# Nanobody design against the homoserine dehydrogenase ACT domain

The target was the ACT domain of homoserine dehydrogenase from Methylobacillus glycogenes.

Target sequence: YLRLRAVDKPGVLADVTRILGDRQISIDAMIQKEPQEGEDQADIIILTHVTVEKNMDDAIAAIEALPAISGKVTRLRM

Starting nanobody, numbered sequentially along the chain: QVQLQESGGGLVQAGGSLRLSCAASGSIGDDDLAGWYRQAPGKQREFVAISHDGLESYAGSVKGRFTISRDNAKNTVYLQMNSLEPEDTAVYYCNVIIDDRSYWGQGTQVTVSA

The predicted pose of the binder on its target:
């Protein structure tokens, strides 16, 4: 489980999914919320398949480095 | 601490329907993620469905047959399962994420006979 807060711009989700795919992390489900009134950012929720811890750590660091991502990625091990 | 209890499992013939319930001991809101997972013998637990803020997502194998719903006044999550197949046979688990904490039920057995 990953939760991230992103600017609602074209291409942001594509960048996130490319980072996950480049590290062999499969996505089971994804929910992209619309921004609330007066905001340009919204939550993205991603359920990932079972993966190697290092690959997930590397992916999170790369996602957090994206200009459109605000703050840290929340991760829960389910 | 939230406790979850699944119910509504059982034996059903192929093509039949079941409705699973997951009762929570605490409040769940629309912004709390609720989901269903299943595990067949000898297999890994697999994703079935999730609900968050009125949005839903389903595993491809159940899309169009299963529907997740919730009644927040009763702190209950449902899974309506239609057109059941023998391959749907598994223990079904409820999951809720509240305040970035994951809670699981004990599971309910669903058995679909040919």
């Amino acid at each position: 489980y990953l939760r991230l807060r992103a600017v609602d711009k074209p291409g942001v989700l594509a960048d996130v999914t490319r980072i996950l795919g480049d590290r062999q992390i499969s996505i089971d489900a994804m929910i992209q919320k619309e921004p609330q009134e007066g905001e340009d950012q919204a939550d993205i929720i991603i359920l990932t398949h079972v993966t190697v811890e290092k690959n997930m750590d590397d992916a999170i660091a790369a996602i957090e480095a994206l200009p459109a991502i605000s703050g840290k990625v929340t991760r829960l091990r389910m | 601490q939230v406790q979850l209890q699944e119910s509504g499992g059982g034996l059903v013939q192929a093509g039949g329907s079941l409705r699973l319930s997951c009762a929570a001991s605490g409040s769940i809101g629309d912004d709390d993620l609720a989901g269903w997972y299943r595990q067949a013998p000898g297999k890994q637990r697999e994703f079935v469905a999730i609900s968050h803020d009125g949005l839903e997502s389903y595993a491809g194998s159940v899309k169009g047959r299963f529907t997740i719903s919730r009644d927040n006044a009763k702190n209950t999550v449902y899974l309506q399962m239609n057109s059941l197949e023998p391959e749907d046979t598994a223990v079904y688990y409820c999951n809720v994420i509240i305040d970035d904490r994951s809670y699981w039920g004990q599971g309910t057995q669903v058995t679909v006979s040919a």

Every structure and every effect on binding described here was a computational prediction, not a measurement.

(1) With p.Leu33Pro and p.Asp100Asn, the binder was predicted to fall far short of the starting design, which remained the running best. Binder Leu33 in CDR1 had rested against target Tyr1, and Asp100 in CDR3 had formed a salt bridge with target Arg3. The candidate could not be placed reliably on the target. Proline may have distorted the backbone, and asparagine lacks the charge for a salt bridge, so either swap could have been responsible.

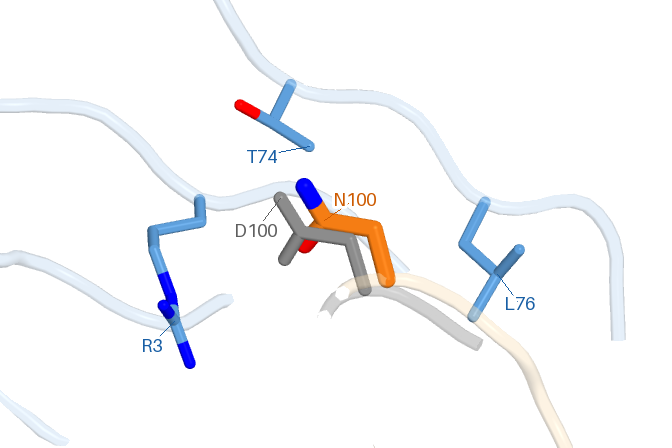
The p.Asp100Asn swap, with the old side chain gray, the new one orange, and target Arg3, Thr74 and Leu76 blue. Here and below, any dashes link polar atoms that lie close in one sampled model; some don't hold up in repeat predictions, and the text doesn't count them.

(2) Relative to the running best, p.Asp53Glu with p.Ile97Phe weakened the predicted interaction, and neither was kept. Binder Asp53 in CDR2 had paired with the charge of target Lys33, while Ile97 in CDR3 lay among target Tyr1, Leu76 and Met78. Both swaps preserved chemical character but added size, which suggested crowding, although no dependable binding geometry emerged to confirm it.

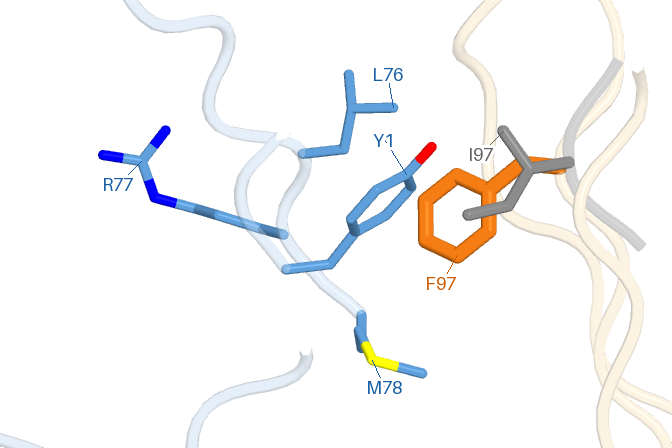
The p.Ile97Phe swap beside target Tyr1, Leu76, Arg77 and Met78.

(3) The candidate carrying p.Ser57Glu and p.Asn95Phe was expected to bind more avidly, and it became the running best. Binder Asn95 in CDR3 had only grazed target Met78, whereas phenylalanine settled against it. In CDR2, Glu57 stayed as loosely engaged as serine, near target Ala29, Met30 and now Ile31. The binder's framework Tyr37 traded contact with target Met78 for a hydrogen bond to target Asp28. An aromatic ring suits methionine, making Phe95 a plausible contributor, but neither swap was tested alone.

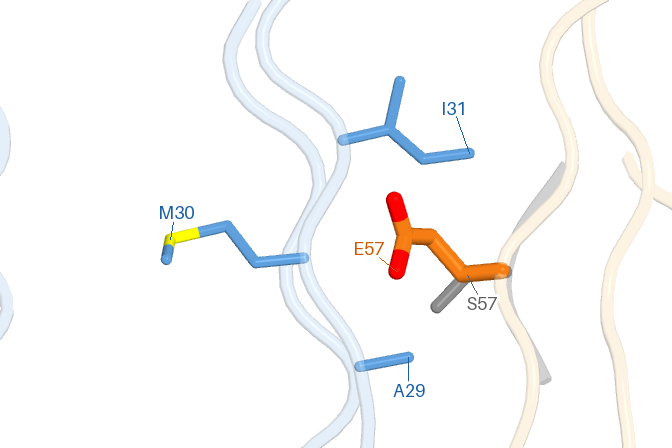
The p.Ser57Glu swap beside target Ala29, Met30 and Ile31.

(4) With p.Leu55Pro and p.Ser102Pro, the binder was predicted to underperform the running best, and both were dropped. Binder Leu55 in CDR2 had covered target Ile31, but proline made no lasting contact. Nearby, binder Ile50 lost target Ala29, and His52 lost its packing against target Lys33 and Ile45. In CDR3, Pro102 skimmed target Leu76, Arg77 and Met78 much as serine had. The losses pointed to a loosened CDR2, which new contacts from binder Leu33 and Asp100 apparently did not offset.

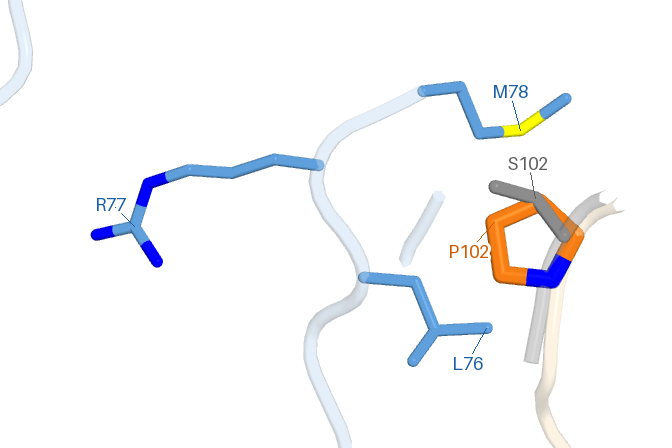
The p.Ser102Pro swap beside target Leu76, Arg77 and Met78.

(5) Together, p.His52Ala and p.Glu57Asp made the modelled interaction stronger, giving a new running best. Binder His52 in CDR2 had contacted target Ile31, Lys33 and Ile45 and hydrogen-bonded to the lysine, and alanine gave up nearly all of this. However, the shorter Asp57 fitted against target Ala29 and hydrogen-bonded to the backbone of target Met30. The backbone of binder Asp31 now bonded to target Lys33, and binder Leu33 gained target Tyr1 and Ile45. Smaller side chains may have let the loops seat better.

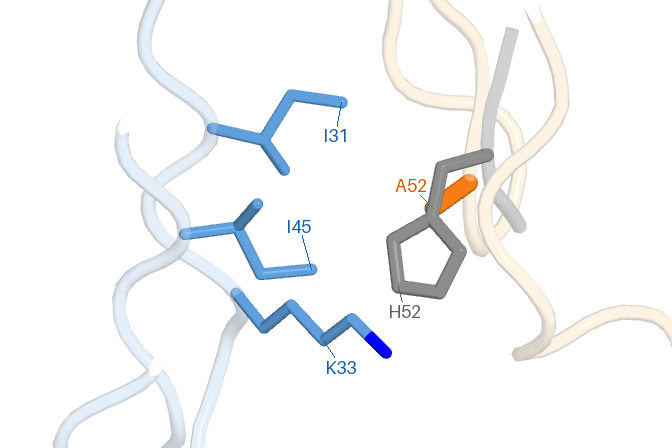
The p.His52Ala swap beside target Ile31, Lys33 and Ile45.

(6) The p.Ile50Val and p.Ile97Ala candidate was expected to bind far less avidly than the running best and was set aside. In CDR2, Val50 retained target Ile31 and Leu47 but no longer reached Ala29. Binder Ala97 kept target Tyr1 and lost Leu76 and Met78. Framework Arg45 also lost its hydrogen bond to the target's Met78 backbone. Trimming both isoleucines probably left the hydrophobic face of the target's strands poorly covered.

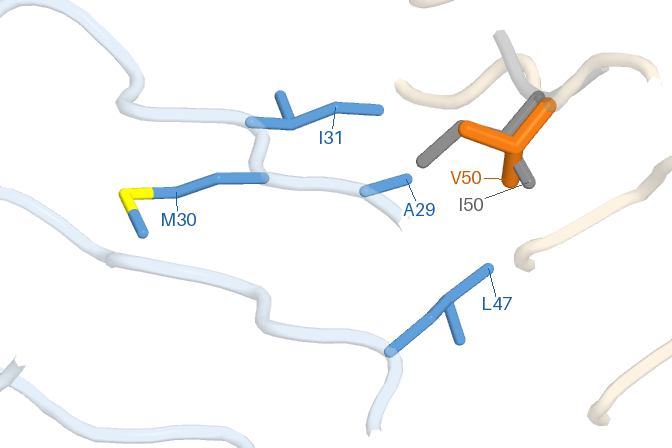
The p.Ile50Val swap beside target Ala29, Met30, Ile31 and Leu47.

(7) With p.Leu33Met and p.Arg101Pro, the binder was computed to perform far below the running best, which stood. Binder Leu33 had lain against target Tyr1 and Ile45, while Arg101 in CDR3 only brushed target Leu76. The candidate's placement was too uncertain for contacts to explain the result. Methionine may have fitted less well than branched leucine, or proline may have reshaped the loop next to binder Asp100.

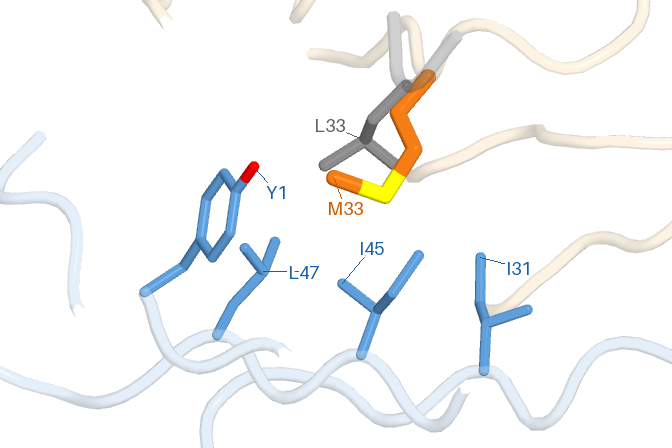
The p.Leu33Met swap beside target Tyr1, Ile31, Ile45 and Leu47.

(8) Relative to the running best, p.Asp53Tyr with p.Leu55Phe made the predicted interaction much weaker, and neither was retained. Binder Tyr53 spread across target Ile31, Lys33 and Ile45 in place of the salt bridge, and Phe55 held target Ile31 but lost Lys33. Binder Asp31 switched from a backbone hydrogen bond to a salt bridge with that lysine, while binder Tyr37 and Ile50 lost target Leu47 and Ala29, respectively. Two neighbouring rings may have displaced the surrounding interface.

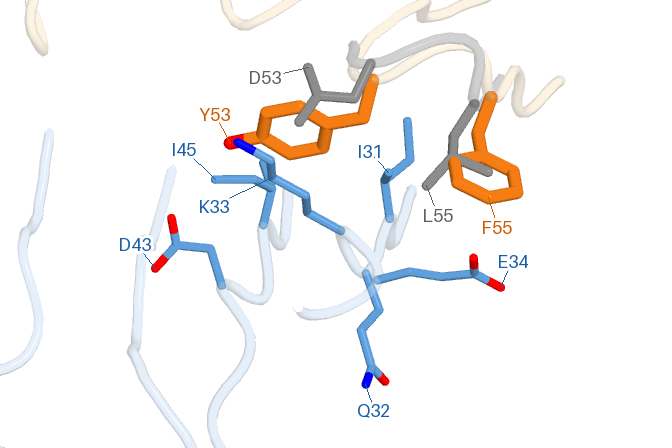
The p.Asp53Tyr and p.Leu55Phe swaps with target residues including Ile31, Lys33 and Ile45.

(9) The p.Ala52Thr and p.Phe95Leu candidate was expected to bind about as well as the running best and did not replace it. Binder Thr52 made closer contact than alanine with target Ile31 and Lys33 and hydrogen-bonded to the lysine. Leu95 still met target Met78. Losses elsewhere may have cancelled the gains, as binder Leu33 left target Tyr1 and Ile45, and binder Ile97 left target Met78.

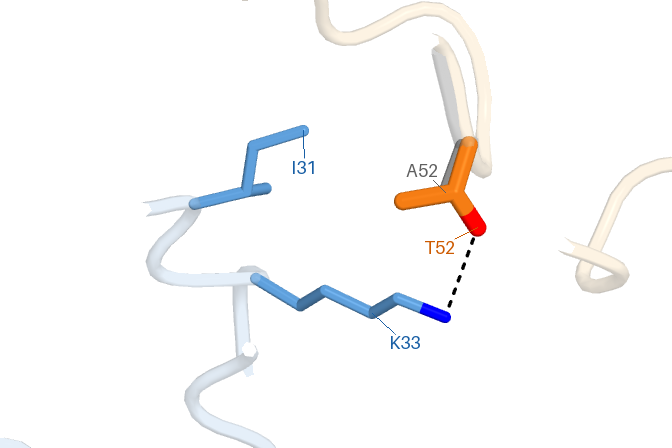
The p.Ala52Thr swap beside target Ile31 and Lys33.

(10) With p.Asp31Trp and p.Ala52Val, the binder was predicted to underperform the running best by a wide margin, and both were discarded. Val52 pressed closer to target Ile31 and Lys33, but Trp31 in CDR1 found no stable partner, and the backbone bond from that position to target Lys33 disappeared. Binder Leu33 also lost target Ile45. A backbone bond depends on how its loop sits, and either swap could have shifted CDR1.

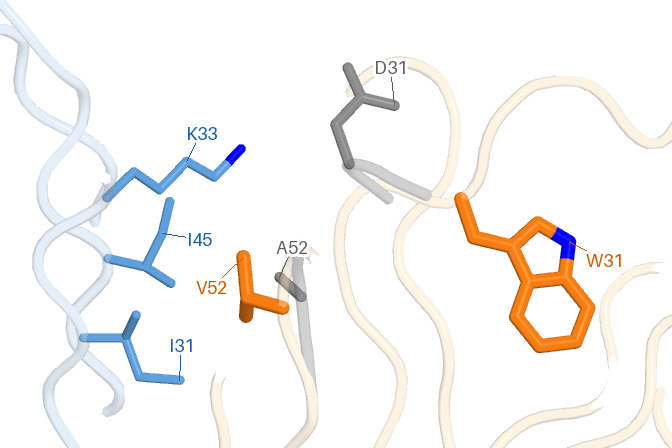
The p.Ala52Val and p.Asp31Trp swaps with target Ile31, Lys33 and Ile45.

(11) Combining p.Ala52Leu and p.Asp57Met weakened the modelled interaction, leaving the running best unchanged. Binder Leu52 reached target Ile31, Lys33 and Ile45. Met57 lay against target Ala29 and Met30 without aspartate's hydrogen bond. The binder's Asp31 backbone bond also went, along with some packing by Leu33 and Asp53. The added hydrophobic contact apparently did not make up for these losses.

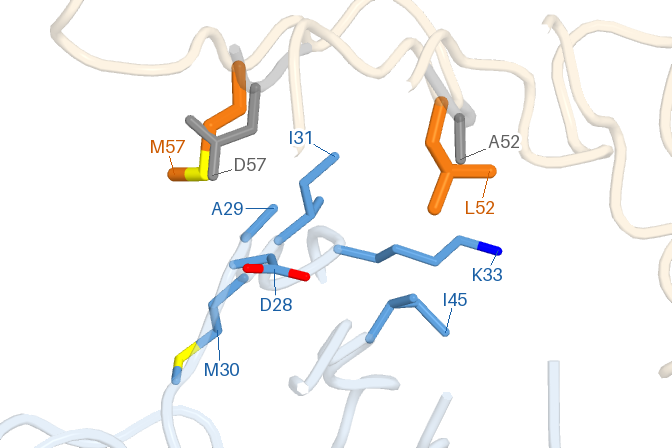
The p.Asp57Met and p.Ala52Leu swaps with target residues including Ala29, Met30, Ile31 and Lys33.

(12) The candidate with p.Leu33Arg, p.Asp53Ser and p.Ile97Met was expected to bind much less avidly than the running best and was dropped. No trustworthy complex emerged. Arginine brought a charge where binder Leu33 had met target Tyr1 and Ile45, serine removed the salt bridge to target Lys33, and methionine changed the shape facing target Tyr1, Leu76 and Met78. Burying a charge was a plausible cost, but the three effects could not be separated.

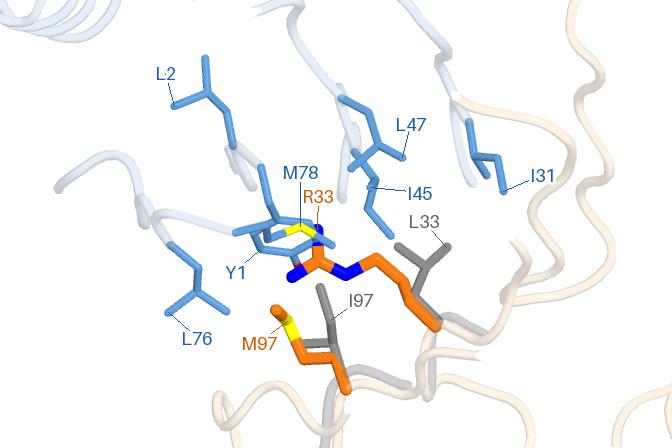
The p.Leu33Arg and p.Ile97Met swaps, laid onto the earlier design's pose, near target Tyr1, Ile45, Leu76 and Met78.

(13) With p.Ala52Trp and p.Asp57Ser, the binder was computed to underperform the running best, and neither was kept. Trp52 covered target Ile31, Lys33, Asp43 and Ile45, far more than alanine had. Ser57 touched target Ile31 but gave up Ala29 and the Met30 backbone bond, and binder Asp31 lost its bond to target Lys33. As in candidate 11, those two hydrogen bonds seemed to matter more than extra bulk.

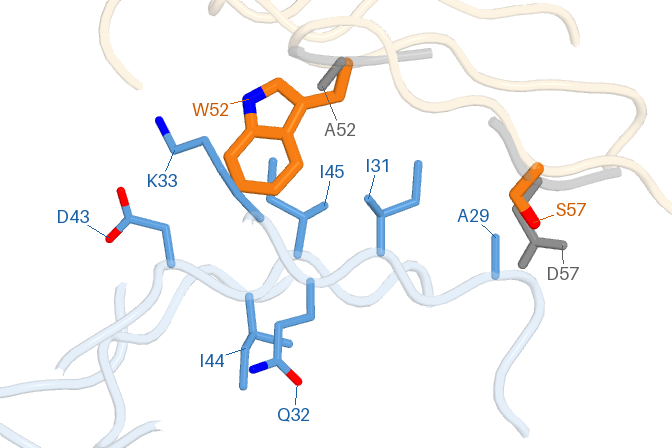
The p.Ala52Trp and p.Asp57Ser swaps with target residues including Ala29, Ile31, Lys33, Asp43 and Ile45.

(14) Relative to the running best, p.Leu33Ile, p.Asp53Asn and p.Ile97Phe made the predicted interaction far weaker, and none was carried forward. Asparagine removed the charge facing target Lys33, while the other swaps reshaped both binder side chains that had leaned on target Tyr1. The binding mode was unresolved, so the cause remained uncertain, but hydrophobicity alone may not have sufficed at binder positions 33 and 97.

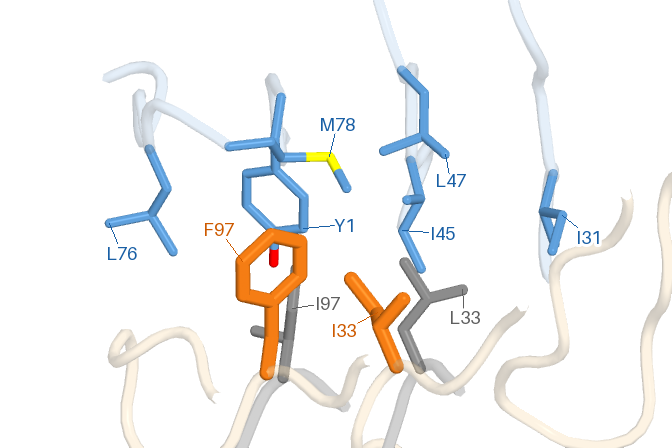
The p.Ile97Phe and p.Leu33Ile swaps with target residues including Tyr1, Ile45, Leu76 and Met78.

(15) The candidate with p.Ser51Gly, p.Asp53Ser and p.Ser102Leu was expected to bind more avidly, and it became the running best. Binder Ser102 had only skirted target Leu76, whereas leucine nestled against target Met78. Binder Tyr37 also met that methionine, although Ile97 withdrew from it. Ser53 stayed against target Lys33 without a salt bridge, and Gly51 in CDR2 remained at the fringe of target Ile31. Better hydrophobic enclosure of target Met78 was a reasonable explanation, though no swap was isolated.

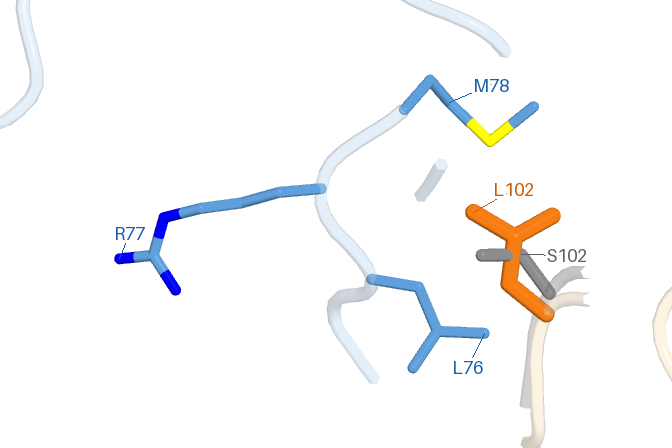
The p.Ser102Leu swap beside target Leu76, Arg77 and Met78.

(16) With p.Ile97Trp and p.Asp100Lys, the binder was predicted to fall far below the running best, and both were rejected. Binder Ile97 had fitted against target Tyr1 and Leu76, and Asp100 had paired with target Arg3 while contacting Thr74. The candidate found no convincing position on the target. Tryptophan may have been too large, and lysine would have set a positive charge opposite the arginine.

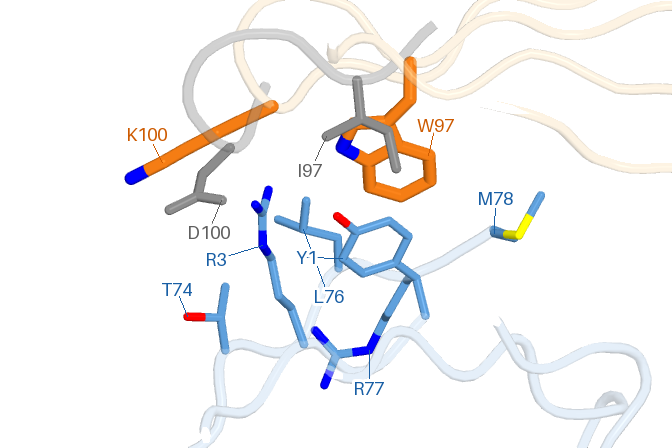
The p.Ile97Trp and p.Asp100Lys swaps with target residues including Tyr1, Arg3, Thr74 and Leu76.

The best design overall was candidate 15, which carried p.Ser51Gly, p.His52Ala, p.Asp53Ser, p.Ser57Asp, p.Asn95Phe and p.Ser102Leu relative to the start. It was predicted to bind far better than the starting nanobody, with a confidently modelled interface.

Final sequence: QVQLQESGGGLVQAGGSLRLSCAASGSIGDDDLAGWYRQAPGKQREFVAIGASGLEDYAGSVKGRFTISRDNAKNTVYLQMNSLEPEDTAVYYCFVIIDDRLYWGQGTQVTVSA

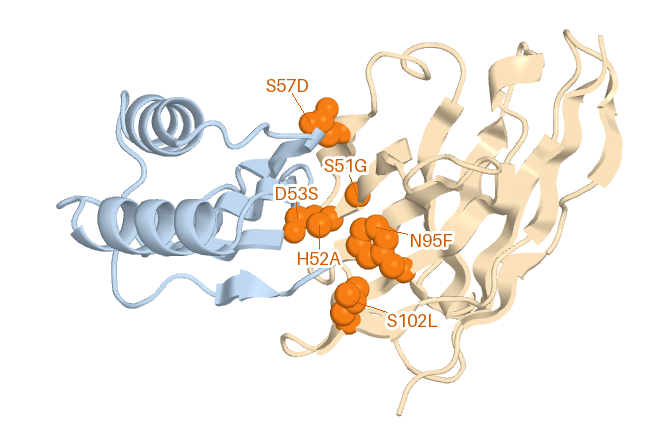
The final complex, with the target pale blue, the binder pale orange and side chains that differ from the start as orange spheres.

The predictions favored close hydrophobic coverage of the target's strands and its terminal Met78. Binder Phe47, Ile50 and Leu55 covered the patch formed by target Ala29, Ile31 and Leu47, while binder Tyr37, Phe95, Leu102 and Trp104 surrounded target Met78. Against target Tyr1, the preferred binder residues were Leu33 and Ile97. Every candidate that changed either fared worse, though always with other swaps present.

The favored polar contacts were binder Asp100 to target Arg3, binder Asp57 and Arg45 to the target backbone at Met30 and Met78, and the binder's Asp31 backbone to target Lys33. Small side chains suited binder positions 51 to 53, where Thr52 was tolerated alongside Leu95 and the Asp53 salt bridge was dispensable in the final combination. The predictions disfavored candidates that introduced loop prolines, put bulky residues at 52 or 53, or removed the aspartate at 31, 57 or 100. Extra contact at a swapped position was a poor guide whenever neighbouring contacts were lost.